Designing a minibinder against a bacterial cupin

The surface this binder covers is a patch of β-strands and neighbouring loops on a bacterial cupin. It offers backbone for hydrogen bonding, along with a mixture of hydrophobic, polar and charged side chains. The starting binder is a 79-residue miniprotein that faces it with three strands and a helix.

Target sequence: MGGSPRRADSEAVNTSRLLFPAGVRSNWHTHTWGQLLMVEEGEGRHQVRGGPVVAKGPGEPWFTAEGVEHWHGAAPDEDALQLTIYEGSVEWLEPVQDEEYLVTPQR

Starting binder sequence: QYEAQIQIFVDGDEMIIATYEASDDLEEARDEAEETARENYERFLRRTGQDADRATVNILLFDENGNLVRTFEVTVERQ

The predicted pose of the binder on its target:
């Protein structure tokens, strides 16, 4: 098929919605491109390795750069529906322990 | 003792269901993950507005040191 190039390069960028039930979070992980995140509904939290746990409400985007170890998920008492935009692969690391997760988050 | 991370995927949307202590028997661990996914499937559809007949479920198993040691995938269908 001739025609103009498809926007196939836009098809390499993945957009999805992540639902985390209250109390649930991902394992630590990295992305080869990085990851852009925003809570659409509910309350979320995330942490970069070595940094504080940060709470996020609706409409508060954040970006985790290529190779940065992080996790994200819901608040302990509220679901989080998160929009994520990423490209490339994910490397999954260890689970996030309750002692790391259940701290008082920063804003 | 292994710990599992369970992920449901439907039409580009994802739910990370839980981490839990998984069986050392792979067949049993697969059955556990599949049942967990089925139990949460209707909740996922309601919360996301998705209407799909099946979902892919990934199971990641981590050892006591936090290392990923096994990954497997199952398909679950709407009851």
């Amino acid at each position: 098929m001739g025609g103009s190039p498809r926007r196939a390069d836009s098809e390499a960028v993945n957009t999805s919605r992540l639902l985390f039930p209250a109390g649930v979070r991902s394992n630590w992980h990295t992305h080869t491109w990085g990851q852009l995140l925003m809570v659409e509904e509910g309350e979320g939290r995330h942490q970069v390795r070595g940094g504080p746990v940060v709470a996020k409400g609706p409409g508060e985007p954040w970006f985790t750069a290529e190779g940065v170890e992080h996790w994200h998920g819901a608040a302990p008492d509220e679901d989080a529906l998160q929009l994520t935009i990423y490209e490339g692969s994910v490397e999954w690391l260890e689970p996030v322990q309750d002692e790391e997760y259940l701290v008082t988050p920063q804003r | 003792q292994y710990e599992a991370q369970i992920q449901i995927f439907v039409d580009g949307d994802e739910m990370i269901i839980a981490t839990y202590e998984a069986s050392d028997d792979l067949e049993e661990a697969r059955d556990e993950a599949e049942e967990t996914a089925r139990e949460n499937y209707e909740r996922f559809l309601r919360r996301t507005g998705q209407d799909a007949d099946r979902a892919t479920v990934n199971i990641l198993l981590f050892d006591e040191n936090g290392n990923l040691v096994r990954t497997f995938e199952v398909t679950v269908e709407r009851q």

Nothing here is tested at the bench: all structures and all effects on binding are computed predictions. Mutations always refer to the binder. Each mutant is built on the running best and compared with it, beginning with the starting design.

Q: Could M15F and I16P weaken the interaction with the target?

A: Yes, they are predicted to weaken it greatly, and both are dropped. In the binder's second strand, Met15 rests against target Leu19 and Pro21, while Ile16 touches target Phe20 and Ser26 and pairs its backbone with Leu19. The mutant has no reliable placement on the target. Proline lacks a backbone NH and could disrupt strand pairing, though phenylalanine may share the blame.

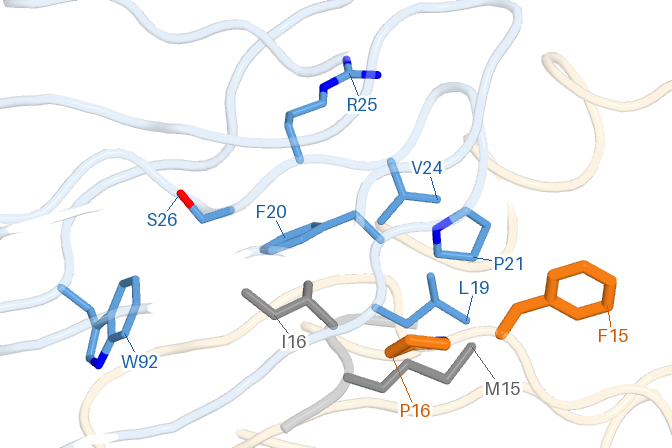
I16P and M15F near target Leu19, Phe20 and Pro21, with old side chains gray, new ones orange and target residues blue. The close-ups each come from a single predicted structure, whose polar contacts are dashed; a bond that most other predictions lack is treated as absent in the text.

Q: Is binding impaired by A18I, R43Q, F62Y and L68Q?

A: Yes, severely in the prediction, so none is kept. The binder's helix residue Arg43 forms a salt bridge with target Asp79, which neutral glutamine cannot reproduce. Phe62, in its third strand, lies against target Asn27, Trp92, Leu93 and Pro95, where an added hydroxyl might fit poorly. Binder Ala18 and Leu68 contribute little contact. With the mutant's position uncertain, these explanations remain guesses.

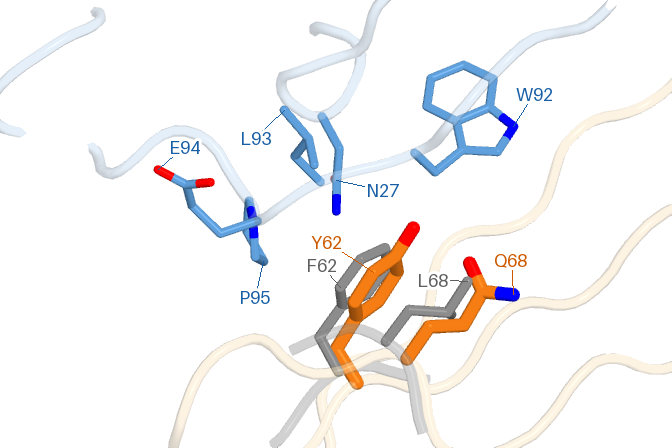
F62Y and L68Q laid onto the earlier design's pose, near target Asn27, Trp92 and Pro95.

Q: Gain, loss or no change from L60S and G66K?

A: A large predicted loss, and the pair is discarded. Binder Leu60, in the third strand, meets target Trp92, and loop residue Gly66 grazes target Leu93, Glu94 and Pro95. No convincing complex emerges. Serine probably offers the tryptophan too little hydrophobic surface, and a long lysine may also crowd the loop.

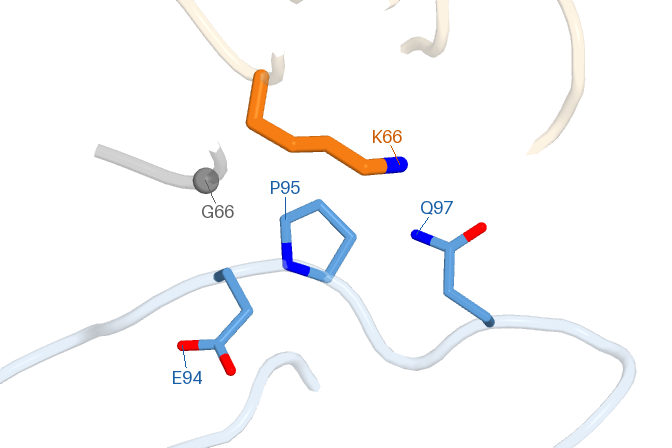
G66K beside target Glu94, Pro95 and Gln97.

Q: Could Q5S, Q7Y, I17W and R43K weaken the interaction?

A: Yes, the model expects weaker binding, and the running best stays. Gln5, in the binder's first strand, hydrogen-bonds to the backbone of target Asn27 and leans on Trp92, a reach serine may lack. Lysine keeps the charge of binder Arg43 but changes its geometry, while two aromatics replace residues that only skim the target. The resulting pose is too uncertain to show which matters.

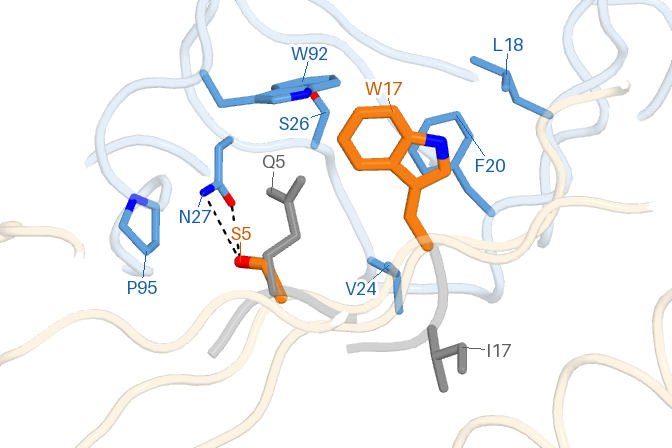
I17W and Q5S with target Phe20, Val24, Asn27 and Trp92.

Q: Is binding impaired by R43T and R47M?

A: Yes, it is predicted to suffer badly, and both arginines stay. From the binder's helix, Arg43 forms a salt bridge with target Asp79, and Arg47 with both Glu41 and Asp79. The mutant finds no dependable pose. Removing both positive charges plausibly leaves this acidic patch without a partner, but it does not show that each is needed.

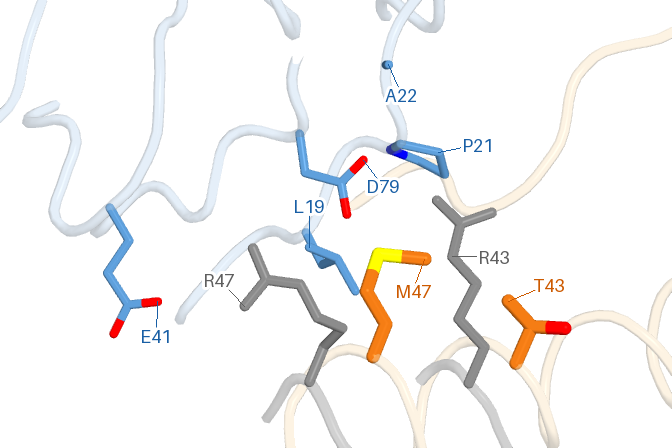
R47M and R43T laid onto the earlier design's pose, near target Leu19, Glu41 and Asp79.

Q: Gain, loss or no change from E3L, Q7E, A18L and R47A?

A: A steep computed loss, so all four are set aside. Alanine cannot supply binder Arg47's salt bridges or its contact with target Leu19. Binder Glu3 sits against target Pro95, while Gln7 and Ala18 only brush target Trp92 and Val24, respectively. No trustworthy pose results, so the loss cannot be pinned on the arginine.

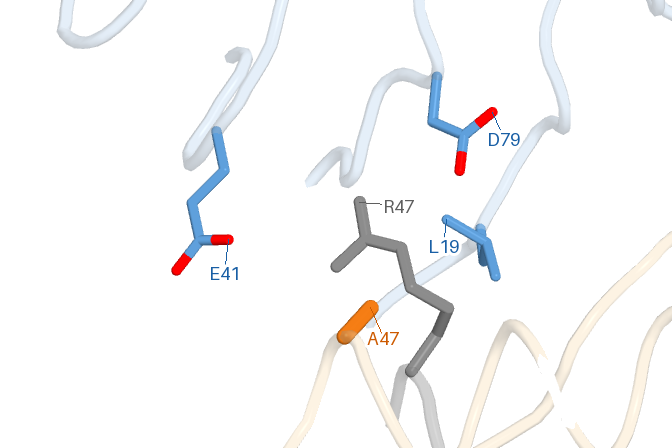
R47A facing target Leu19, Glu41 and Asp79.

Q: Could Q5I, I16A, I17F and F44L weaken the interaction?

A: Yes, they likely weaken it a great deal, and none is retained. Isoleucine cannot make binder Gln5's side-chain hydrogen bond, and alanine removes most of the bulk that Ile16 sets against target Phe20 and Ser26. Binder Ile17 and Phe44 touch the target only lightly. The mutant cannot be placed with confidence, though lost packing at position 16 is a reasonable suspect.

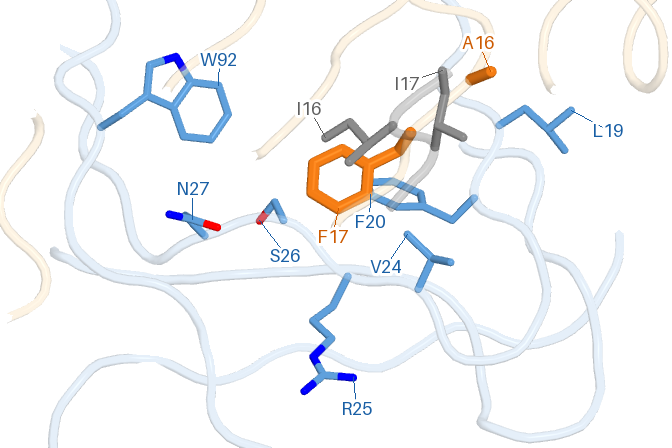
I17F and I16A laid onto the earlier design's pose, near target Leu19, Phe20 and Ser26.

Q: Is binding impaired by F62W and L68K?

A: Not at all; predicted binding is greatly enhanced, and this mutant becomes the running best. Binder Trp62 keeps the phenylalanine's contacts with target Trp92, Leu93 and Pro95, and trades Asn27 for Glu94. Lys68, in a binder loop, just reaches Trp92. Elsewhere, binder Glu3 gains a hydrogen bond to target Gln97, and Ile16 adds contact with Leu18. The broader ring probably covers this patch better, although its effect is not separated from the lysine's.

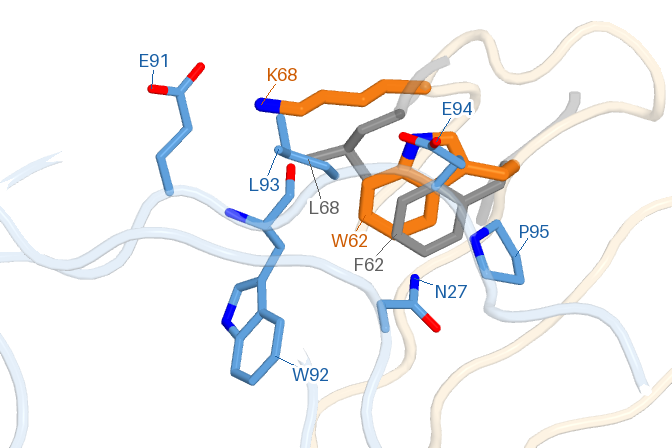
F62W and L68K beside target Trp92, Leu93, Glu94 and Pro95.

Q: Gain, loss or no change from Q7Y, G12Q, I17F and R43Y?

A: A predicted loss, leaving the running best unchanged. Binder Tyr7 settles against target Trp92, Gln12 hydrogen-bonds to Arg7, and Phe17 meets Pro21. However, binder Tyr43 replaces the salt bridge to target Asp79 with a hydrogen bond, and binder Glu3 and Gln5 lose their hydrogen bonds. The added contacts, even with a new salt bridge from binder Asp13 to target Arg17, apparently fail to compensate.

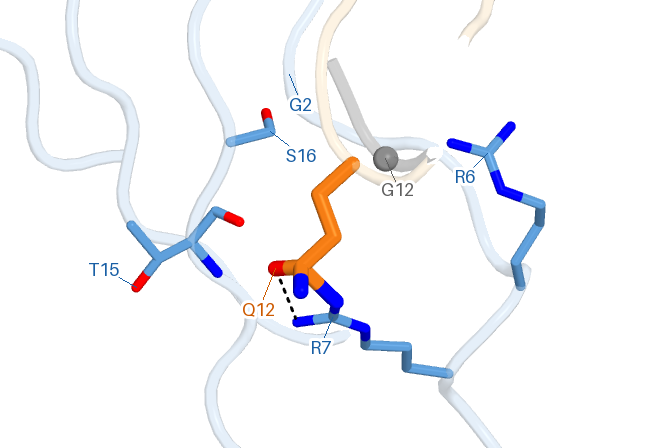
G12Q near target Arg6, Arg7 and Ser16.

Q: Could Q5S, M15L, I17E and T19I weaken the interaction?

A: Yes, a much weaker interaction is expected, and the set is rejected. Binder Ser5 still hydrogen-bonds to target Asn27 but gives up packing against Trp92, as does binder Leu60. In the second strand, Ile19 reaches target Pro95, while Leu15 and Glu17 make only glancing contacts. Uncovering the target's tryptophan may be the main cost.

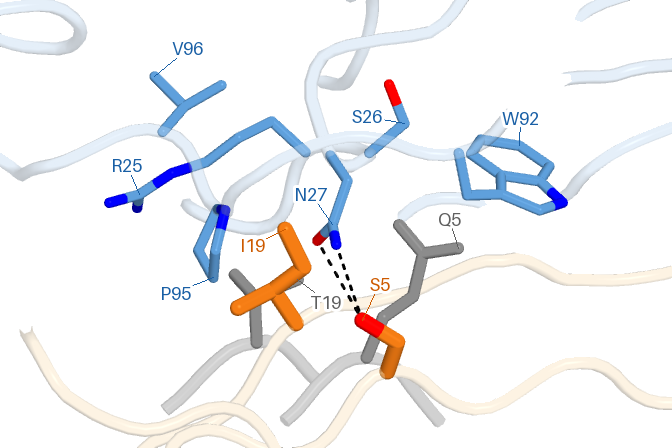
T19I and Q5S near target Asn27, Trp92 and Pro95.

Q: Is binding impaired by E3Q, G12N, Y20Q and R47Q?

A: No, it is enhanced in the model, and all four enter the running best. Binder Gln3 keeps the glutamate's contacts with target Pro95 and Gln97, while Asn12, Gln20 and Gln47 have no lasting contact, so the salt bridges from position 47 disappear. The binder shifts, and its Asp13 and Met15 take over from Glu14 in pairing with the backbone of target Arg17. That rearrangement may help, but the mutated side chains' contacts do not explain the gain.

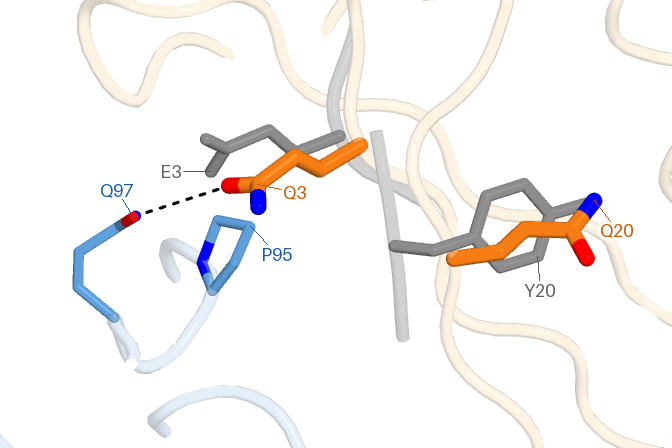
E3Q and Y20Q with target Pro95 and Gln97.

Q: Gain, loss or no change from Q5M, M15G, Q47R and Q79N?

A: A predicted gain, making this the running best. Binder Met5 gives up glutamine's hydrogen bond but lies across target Ser26, Asn27 and Trp92, a fit that may suit its flexible, nonpolar chain. As the pose shifts again, binder Arg47 regains its salt bridges to target Glu41 and Asp79, Arg43 bridges to Asp79, and Phe44 meets Leu19. Binder Gly15 loses the methionine's packing and backbone bonds, and Asn79 stays clear of the target. No single mutation can take the credit.

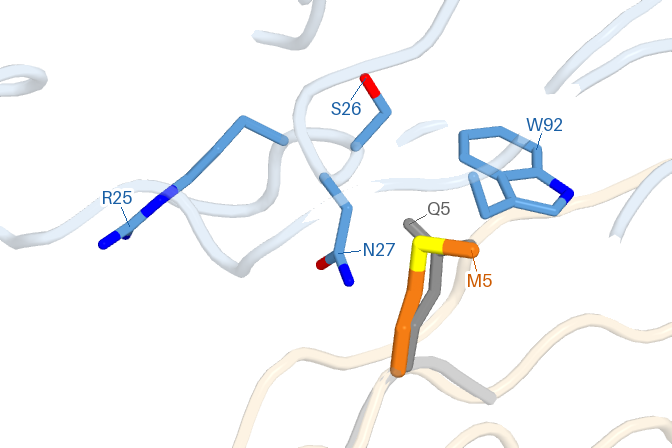
Q5M against target Ser26, Asn27 and Trp92.

Q: Could Q3R, N12G, I16G and W62F weaken the interaction?

A: Yes, likely by a wide margin, so the running best stands. Binder Gly16 loses isoleucine's packing on target Leu18, Phe20 and Ser26, along with its backbone pairing to Leu19. Binder Phe62 holds target Leu93 and Pro95 but lets go of Trp92 and Glu94. Binder Arg3 puts a positive charge near target Arg25, and Gly12 loses faint contacts. Thinner packing and repulsion could both contribute.

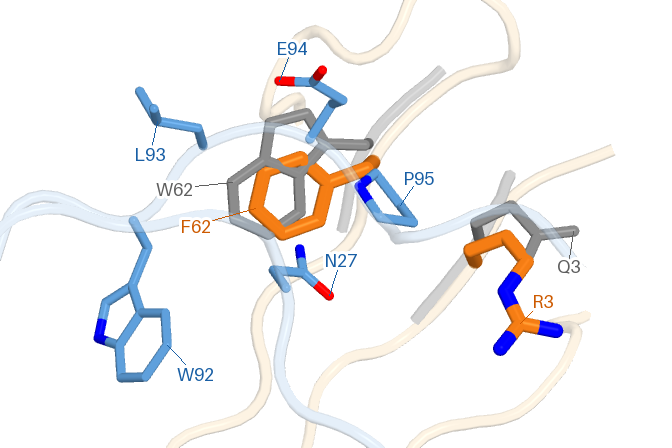
W62F and Q3R near target Trp92, Leu93 and Pro95.

Q: Is binding impaired by F9V and I17R?

A: Yes, the prediction is for poorer binding, and neither is kept. Binder position 9 makes no lasting target contact with either residue. Binder Arg17, where isoleucine only skims the surface, lies against target Leu18 and Phe20 and pairs its backbone with Leu19. These added contacts do not account for the loss; the mutations might instead disturb the binder's own packing.

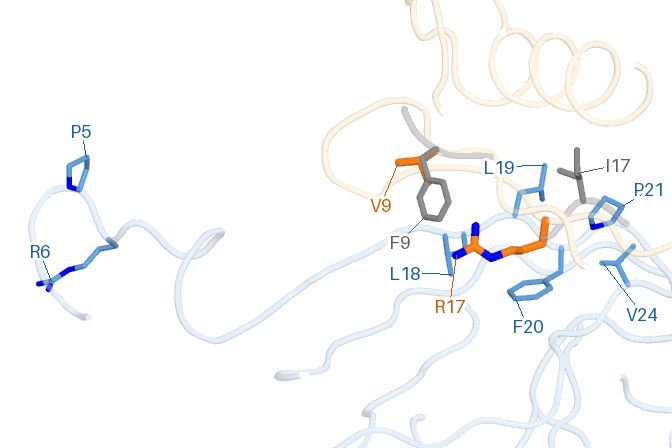
I17R and F9V near target Leu18, Leu19 and Phe20.

Q: Gain, loss or no change from M5Q, N12G, I16K and T19P?

A: A heavy modelled loss, and all are discarded. Binder Gln5 keeps none of methionine's contacts, and Gln3 leaves target Pro95. Binder Lys16 pairs with the backbone of target Arg17 and Leu19 and still touches Leu18, but abandons Phe20 and Ser26. Binder Gly12 has no steady contact, and Pro19 may distort the second strand. Lost hydrophobic coverage is a plausible cause.

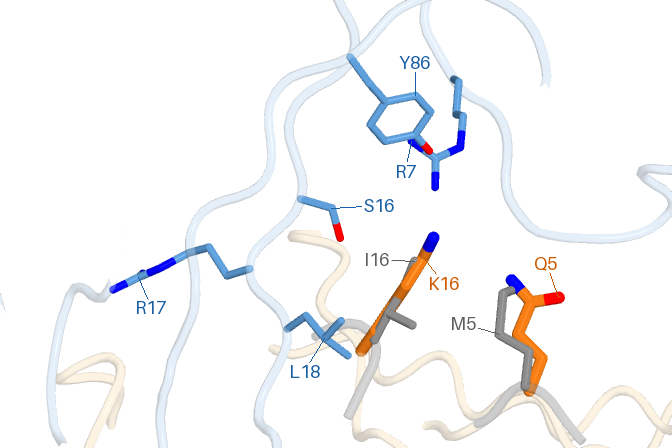
I16K and M5Q with the old binder laid onto the new pose, near target Ser16, Arg17 and Leu18.

Q: Could L60F and G66A weaken the interaction?

A: Unlikely; it is predicted to stay similar, and the running best is retained. Binder Phe60 rests on target Trp92 as leucine does, and Ala66 firms up a light contact with target Glu94. A few contacts appear elsewhere without clear benefit. Position 60 seems to accept either sizeable hydrophobic residue.

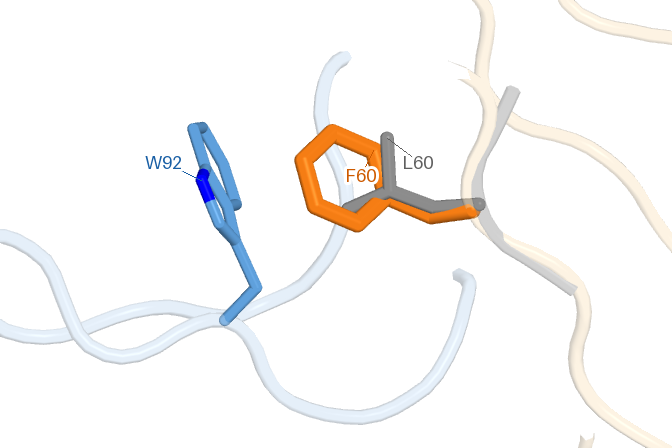
L60F against target Trp92.

The best design overall carries E3Q, Q5M, G12N, M15G, Y20Q, F62W, L68K and Q79N, with Arg47 restored. It has a confidently modelled interface and is predicted to bind far better than the start.

Final binder sequence: QYQAMIQIFVDNDEGIIATQEASDDLEEARDEAEETARENYERFLRRTGQDADRATVNILLWDENGNKVRTFEVTVERN

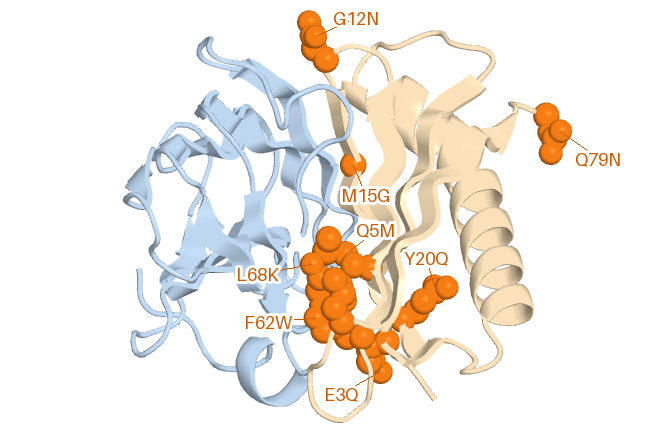
The final complex, with the target pale blue, the binder pale orange and side chains that differ from the start as orange spheres.

Because mutations come in groups, the lessons for single positions are inferences. The predictions favor pairing the binder's second strand, through Glu14 and Ile16, with the backbone of target Arg17 and Leu19, with the isoleucine also covering Leu18, Phe20 and Ser26. They favor hydrophobic cover for target Trp92 through Pro95: tryptophan at binder position 62, leucine or phenylalanine at 60 and methionine at 5, with glutamine at 3 alongside. Arginines at binder positions 43 and 47 suit target Asp79 and Glu41, although one improved mutant does without Arg47.

The predictions argue against proline in the pairing strand, a small polar residue at binder position 60 and positive charge near target Arg25. Every mutant that replaces binder Ile16, Ile17 or Arg43 fares worse in the model, so these are the residues to preserve.